Interviewer: How does a small helical protein grip a site made mostly of loops, where exposed backbone and small nonpolar residues lie between arginines? The target is a DUF6597 domain-containing protein from Peterkaempfera bronchialis, and the binder has 72 residues.

Target sequence: MAVSRYAEWRPAAAPDRYVACLWVRETDGPRGHGQLIVPDGCVDLVWREERLELAGPDRGPRTVRTGGGETIAGVRLRPGAAGLLLGRVPVAEVCDRQVPLAEFHPDRADRLAERLARAGGPADAARVLDRFVSRLLPG

Starting binder: MKLTREEKEKLGFKLGIQLAAIVLGVPVDINIPTLLNEIQNFDKDEEILDIFNYYFDKAKKEIREELKKIKQ

Structure prediction before any mutation:
């Protein structure tokens, strides 16, 4: 029997103006199940299966299947803050896509992935993502 | 060109309402990629971002409440 749990909370490091939430998803049991994802206009930075990817905004609802025992952590940028991750790349180019962070931040991606791999669980990984995003802020 | 406070308010309101409508499935004349690119043009103006965030959050809440009334 599989159970999927989701939690989200406010960022501690990044300002609320730029970050909508930190989040984690955990699936217990031998096999994951489908989760309905509804569009929210946001770009997320996601740590999943030791992959570090930008998830662009979805144009419409979709179902995502998780593997049994999978743990995912993410930071969700507010729609107006996508440039922190994308720079000058238009958001339209990443809609409905998941793209390695290294394509946008090659100098930082490996170091961040190493920190995430050493995190003490998904909530700790989300805090690592929070601090990473906060360091991208202008100024 | 520098926008006045009033112009920023109108822009943030418009963008916030439009995105809230789209993400909740309310028909509008603009698509998500185009609207998000337009919002991205103002991502360095904290005043517009604050106005946009406020109206986006507010409109989502209001639209959700209206949609619940339709479903009874």
């Amino acid at each position: 029997m599989a159970v999927s749990r989701y939690a989200e909370w406010r960022p501690a490091a990044a300002p609320d103006r730029y970050v909508a939430c930190l989040w984690v998803r955990e699936t217990d049991g031998p096999r994951g199940h489908g989760q309905l994802i509804v569009p929210d206009g946001c770009v997320d930075l996601v740590w999943r299966e030791e992959r570090l990817e930008l998830a662009g905004p979805d144009r419409g609802p979709r179902t995502v299947r998780t593997g049994g025992g999978e743990t995912i952590a993410g930071v969700r940028l507010r729609p107006g803050a996508a440039g922190l991750l994308l720079g000058r790349v238009p958001v339209a180019e990443v809609c409905d896509r998941q793209v390695p962070l290294a394509e946008f931040h090659p100098d930082r991606a490996d170091r961040l992935a190493e920190r995430l791999a050493r995190a003490g669980g998904p909530a700790d990984a989300a805090r690592v993502l929070d601090r990473f995003v906060s360091r991208l802020l202008p100024g | 060109m520098k926008l006045t406070r009033e112009e920023k308010e109108k822009l943030g309101f418009k963008l916030g309402i439009q995105l809230a409508a789209i993400v909740l499935g309310v028909p509008v004349d603009i698509n998500i990629p185009t609207l998000l690119n337009e919002i991205q043009n103002f991502d360095k103006d904290e005043e517009i971002l604050d106005i946009f965030n406020y109206y986006f959050d507010k409109a989502k809440k209001e639209i959700r409440e209206e949609l619940k009334k339709i479903k009874q």

Designer: It has to combine close packing with well-placed polar partners. All structures and binding changes here are computed predictions, not measurements.

Interviewer: Take the first trial. Is the binder mutation D57Y likely to hurt the interaction?

Designer: Yes, it likely does. D57, on helix 3, forms a salt bridge with target R78. Tyrosine cannot supply that charge, which may be why the variant has no reliable pose.

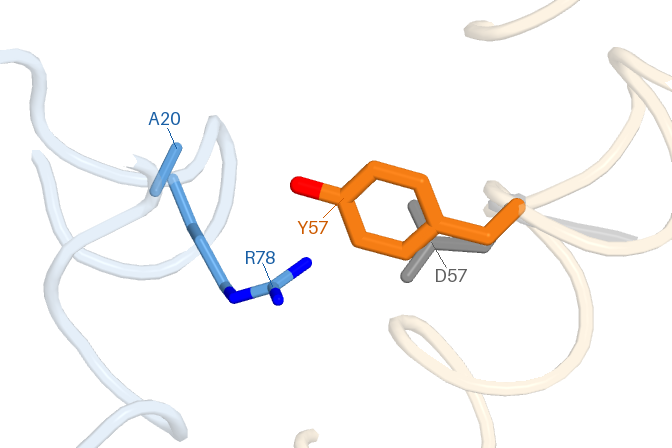
D57Y overlaid on the earlier pose near target A20 and R78, with the old side chain gray, the new one orange and target residues blue. The close-ups each come from a single predicted structure, whose polar contacts are dashed; the discussion ignores those that don't recur across predictions.

Interviewer: Would I70Q hurt how the binder sticks?

Designer: No, it should help greatly, and it becomes the running best. Neither residue at this helix 3 position touches the target steadily, so direct contacts don't explain it. Elsewhere, binder I39 gains contact with target P79 and binder Q40 a backbone hydrogen bond to target A82, while binder I32 and P33 lose some packing.

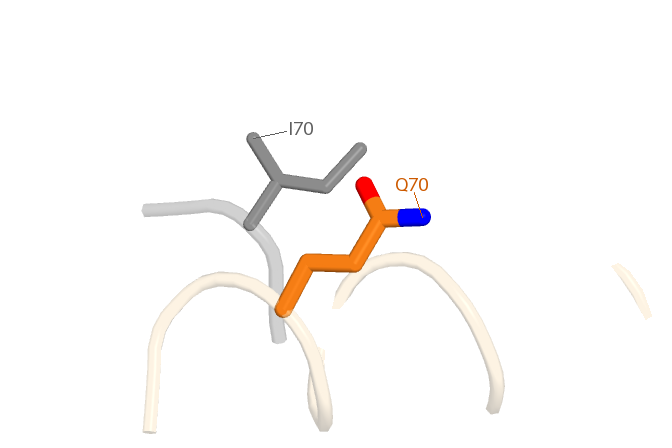
I70Q, with no target residue close enough to draw.

Interviewer: Is it true that I39V would leave binding unaffected?

Designer: No, predicted binding drops. I39, on helix 2, rests against target P79, whereas the shorter valine only grazes P79 and G80. Binder Q40 and N41 also lose hydrogen bonds to target backbone, suggesting a looser fit in this design.

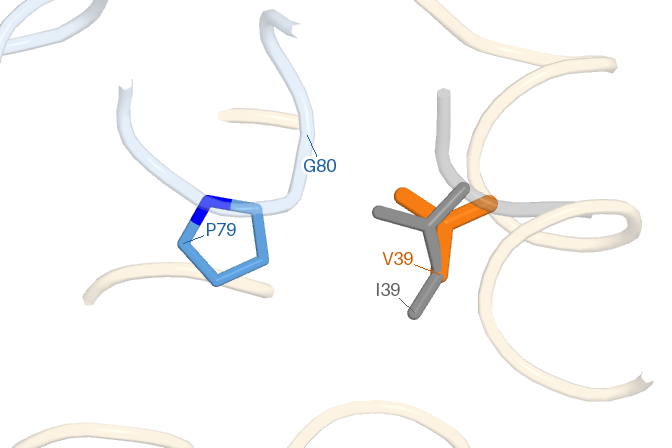
I39V beside target P79 and G80.

Interviewer: I32W+E46Q+F52W would impair recognition of the target. True?

Designer: True, severely, in the prediction. Beforehand, I32 has no steady contact, E46 lies against target R17 and hydrogen-bonds to target Y18, and F52 meets target P79. The variant has no dependable pose, and no single mutation can be blamed.

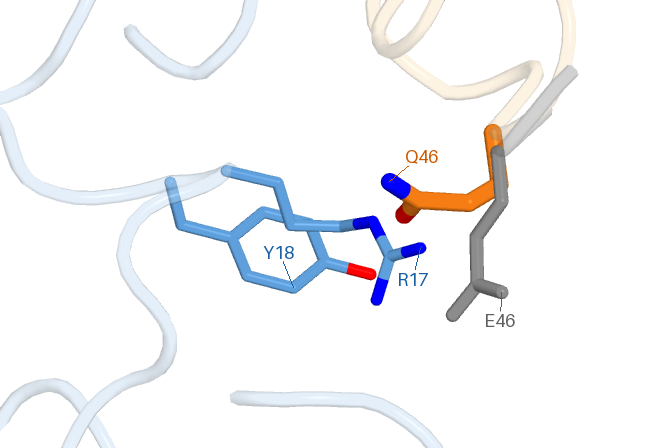
E46Q overlaid on the earlier pose near target R17 and Y18.

Interviewer: What's E46V likely to do to binding?

Designer: Likely diminish it sharply, with no convincing pose. On helix 3, valine presumably lacks both the reach to target R17 and the polar tip that accepts a hydrogen bond from target Y18.

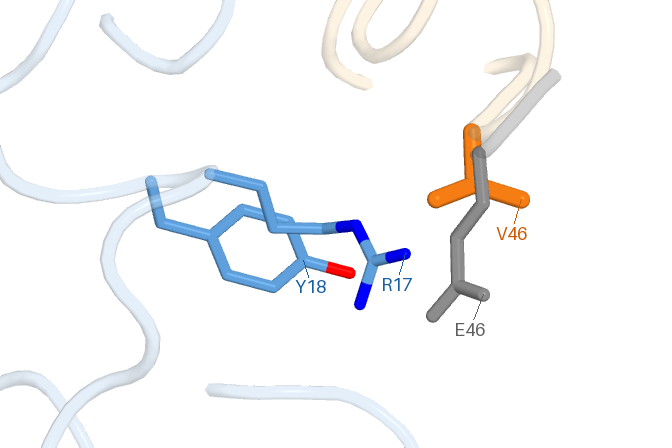
E46V overlaid on the earlier pose near target R17 and Y18.

Interviewer: Is D43Y likely to hurt the interaction?

Designer: No, it should actually help, and it joins the running best. Tyrosine keeps this helix 2 position's contacts with target Y18, A81 and L84 and its backbone hydrogen bond to target G80, and adds target G83. A ring probably suits this largely nonpolar patch better than a charge, although binder Q40 and N41 lose hydrogen bonds to target G87.

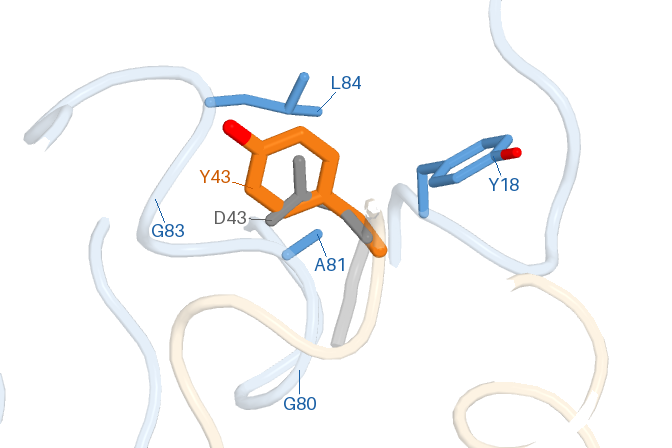
D43Y among target Y18, G80, A81, G83 and L84.

Interviewer: Would Q18F hurt how it sticks?

Designer: Yes, it's predicted to hurt badly. Neither side chain at this helix 1 position contacts the target steadily, so the contacts offer no explanation.

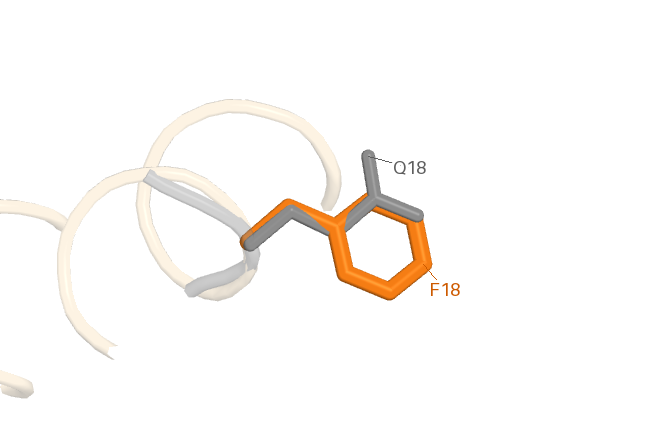
Q18F, with no target residue near enough to show.

Interviewer: Would Y43G leave binding unaffected?

Designer: No, computed binding falls steeply. Glycine gives up everything the ring covers and merely brushes target G80. Binder Q40 and F42 lose backbone hydrogen bonds too, so the side chain seems to steady this whole stretch.

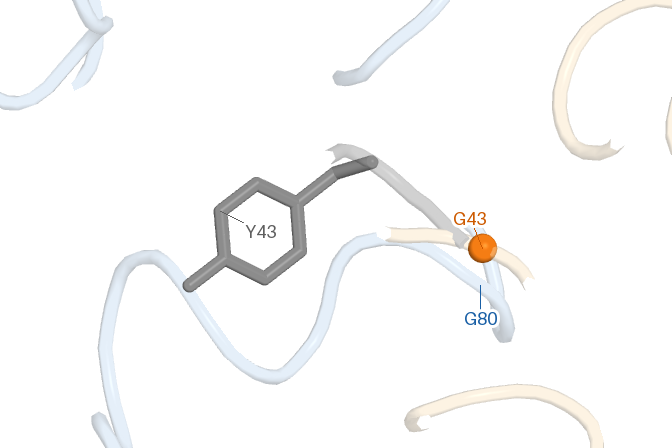
Y43G near target G80, with the old binder overlaid on the new pose.

Interviewer: I39N would impair recognition. True?

Designer: True, a large loss is predicted, and the pose becomes uncertain. Target P79 offers a nonpolar ring, probably a better neighbor for isoleucine than for an amide needing hydrogen bonds.

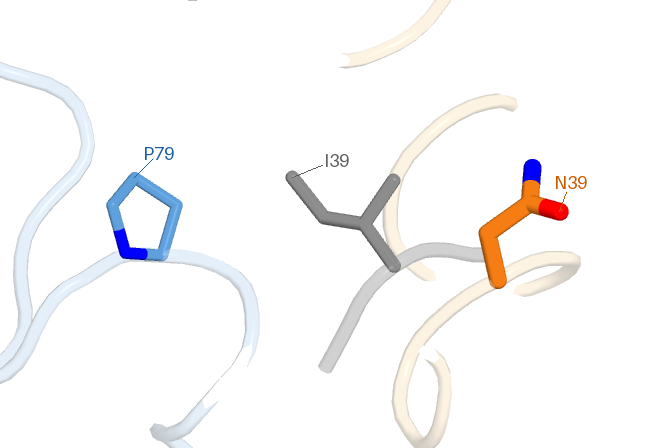
I39N overlaid on the earlier pose near target P79.

Interviewer: What's L49P likely to do?

Designer: Likely weaken binding greatly. L49 nestles against target R17, Y18 and G80, and the variant finds no trustworthy pose. Proline may both remove that packing and distort helix 3.

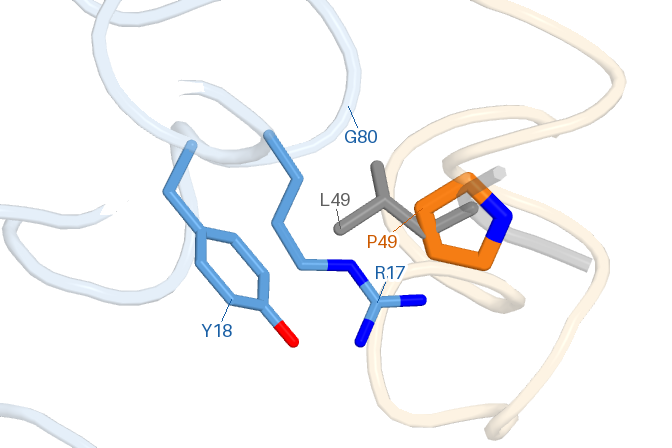
L49P beside target R17, Y18 and G80.

Interviewer: Is N37H+Q40N+E46L likely to hurt the interaction?

Designer: Yes, likely a great deal. N37 hydrogen-bonds to the backbone of target V91 and A92, while histidine only skims target P90. Shortening Q40 loses its bonds to the backbone of target V89 and V91, and L46 still meets target R17 but loses the bond to Y18. Any of these could contribute.

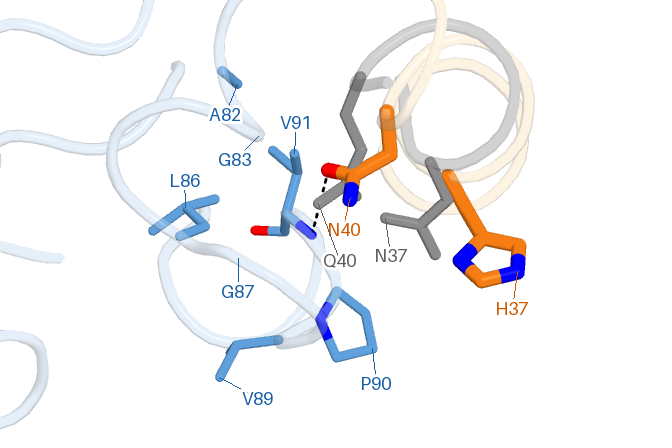
Q40N and N37H near target G83, V89, P90 and V91.

Interviewer: Would N37E hurt how it sticks?

Designer: No, likely no real effect, so N37 stays. Glutamate retains the contact with target P90 and the bond to A92's backbone, and trades the V91 hydrogen bond for packing. The exchange appears about even.

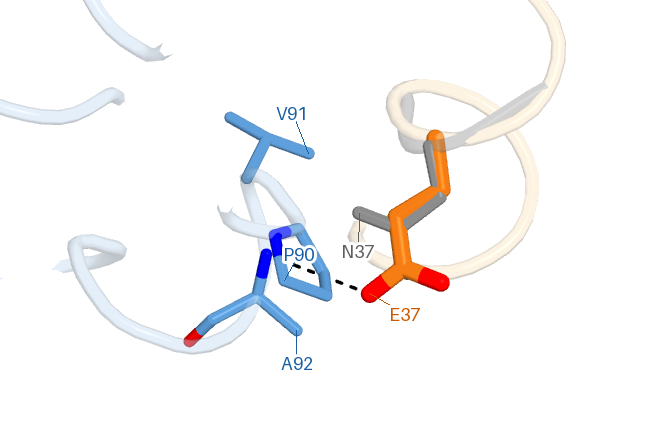
N37E beside target P90, V91 and A92.

Interviewer: Is it true that Y43L+E46Y+F56Y would leave binding unaffected?

Designer: No, binding is expected to drop. L43 covers the same patch but loses the backbone bond to target G80, and Y46 loses the bond to target Y18. Y56 exchanges contact with target P79 for a hydrogen bond to target D40's backbone. Their separate effects are unknown.

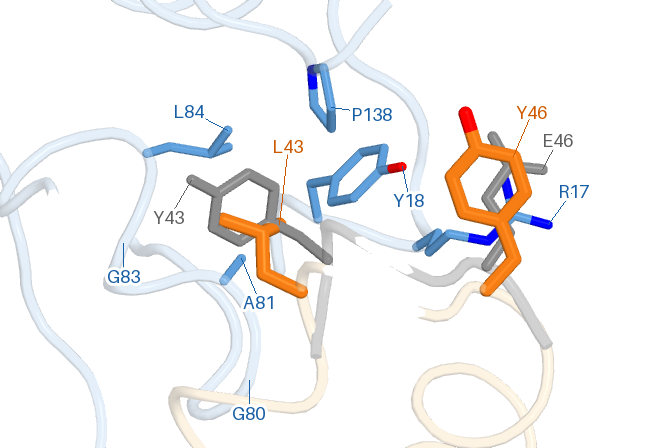
Y43L and E46Y near target R17, Y18, G80, A81, G83 and L84.

Interviewer: D57Q would impair recognition. True?

Designer: True, predicted recognition suffers heavily, with no reliable pose. Glutamine is polar but neutral. Together with the tyrosine result, this suggests target R78 wants a negative partner.

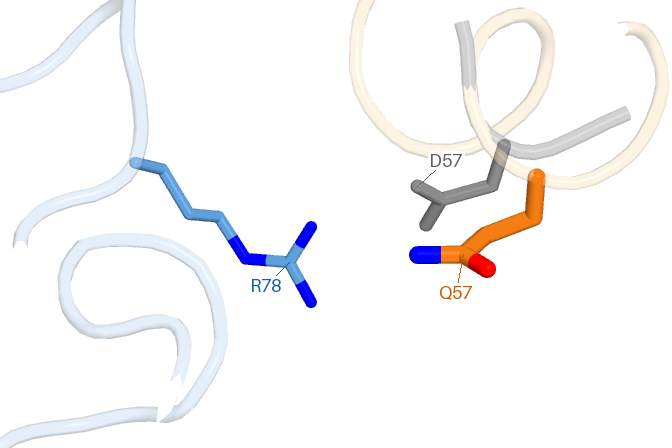
D57Q overlaid on the earlier pose near target R78.

Interviewer: What's N53A likely to do?

Designer: Likely diminish binding markedly, leaving the pose in doubt. N53, on helix 3, hydrogen-bonds to the backbone of target R17, a probable anchor that alanine's methyl cannot replace.

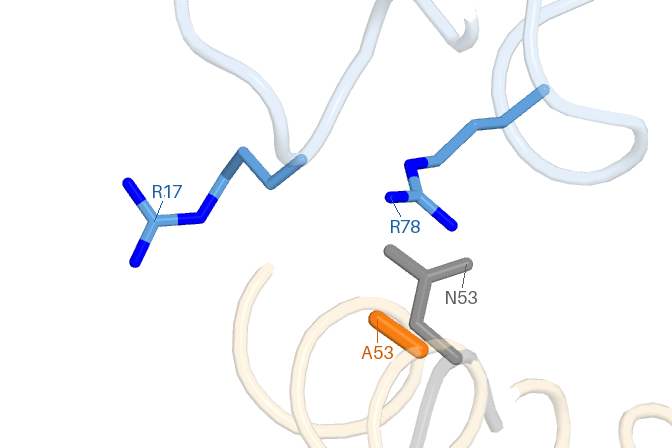
N53A overlaid on the earlier pose near target R17 and R78.

Interviewer: Is I39L+F42A+Y43H likely to hurt the interaction?

Designer: Yes, likely severely. The original residues cover the target's P79 to L84 stretch, with F42 and Y43 both bonding to G80 through their backbones. No credible pose remains, and the cause can't be assigned to one mutation.

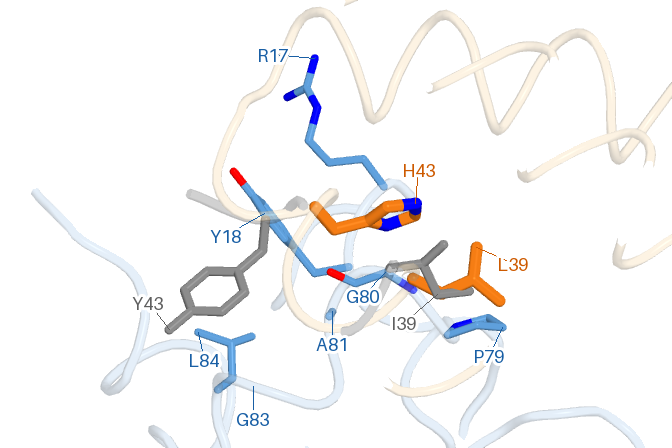
Y43H and I39L overlaid on the earlier pose near target Y18, P79, G80, A81 and L84.

Interviewer: Would D50L hurt how it sticks?

Designer: Yes, it's predicted to hurt considerably, with no settled pose. D50, on helix 3, forms a salt bridge with target R17, and leucine presumably leaves that charge poorly compensated.

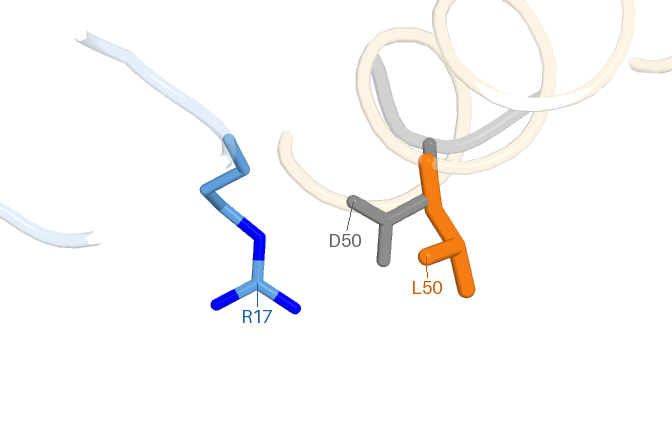
D50L overlaid on the earlier pose near target R17.

Interviewer: Would F42Y leave binding unaffected?

Designer: No, modelled binding drops. F42 lies against target G80 and shares a backbone hydrogen bond with it, but tyrosine holds no steady contact. Binder I39 slips off target P79 and binder Y43 off target Y18. Despite new contacts elsewhere, the added hydroxyl seems to unsettle the fit.

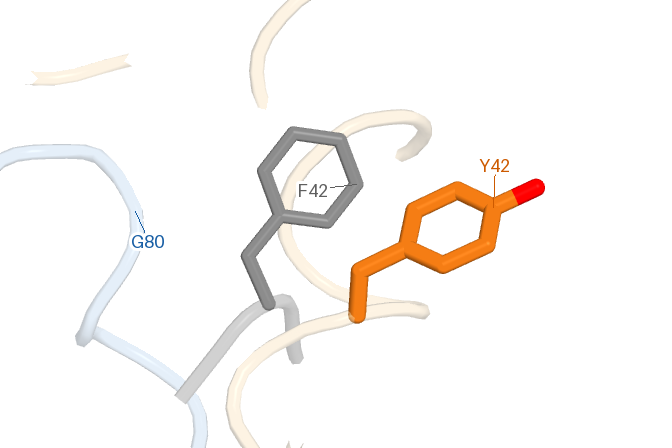
F42Y near target G80.

Interviewer: F13K+I32K+I39V would impair recognition. True?

Designer: Not true; predicted recognition improves, making this the running best. I32, on helix 2, scarcely reaches target R59, whereas lysine hydrogen-bonds to the backbone of target D58. Position 13, on helix 1, has no steady contact either way. V39 keeps contact with target P79 here, so valine's earlier cost may depend on its surroundings. No mutation earns individual credit.

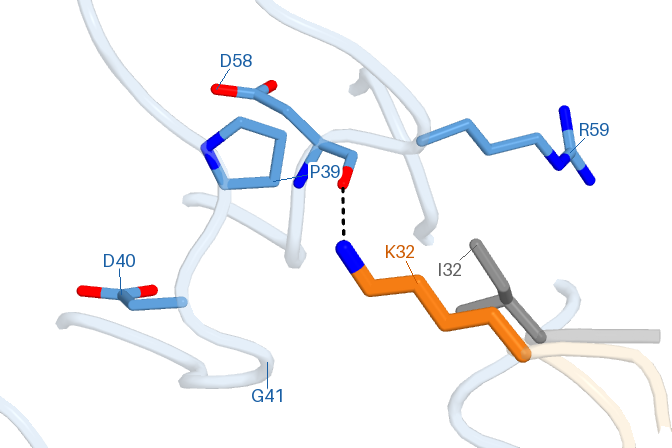
I32K near target P39, D40, G41, D58 and R59.

Interviewer: Which design is best overall?

Designer: That one, carrying F13K+I32K+I39V+D43Y+I70Q. It is predicted to bind far better than the start, with a confidently modelled interface.

Final binder: MKLTREEKEKLGKKLGIQLAAIVLGVPVDINKPTLLNEVQNFYKDEEILDIFNYYFDKAKKEIREELKKQKQ

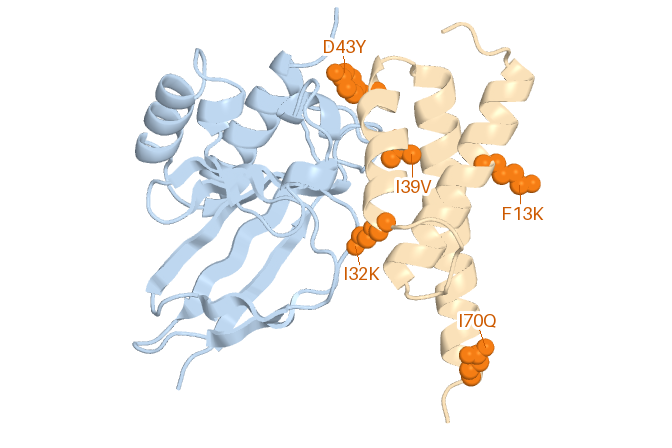
The final complex, with the target pale blue, the binder pale orange and side chains that differ from the start as orange spheres.

Interviewer: So what does this target want from a binder?

Designer: The predictions favor acidic and polar anchors on helix 3: D50 and D57 for target R17 and R78, E46 for target Y18, and N53 for R17's backbone, with L49 packed alongside. On helix 2 they favor tyrosine at 43, phenylalanine at 42, and isoleucine or, in some settings, valine at 39, covering the target's P79 to L84 stretch. Binder Q40 and N37 bond to the backbone around target V91, with glutamate tolerated at 37. Binder L19, F52 and F56 also surround target P79, while K32 reaches target D58, though none is tested alone.

The predictions disfavor removing those charges or hydrogen bonds, stripping the side chain from 43, adding polarity at 39 or 42, and placing proline at 49. They also favor glutamine at both 18 and 70, so positions without steady target contacts cannot be assumed neutral.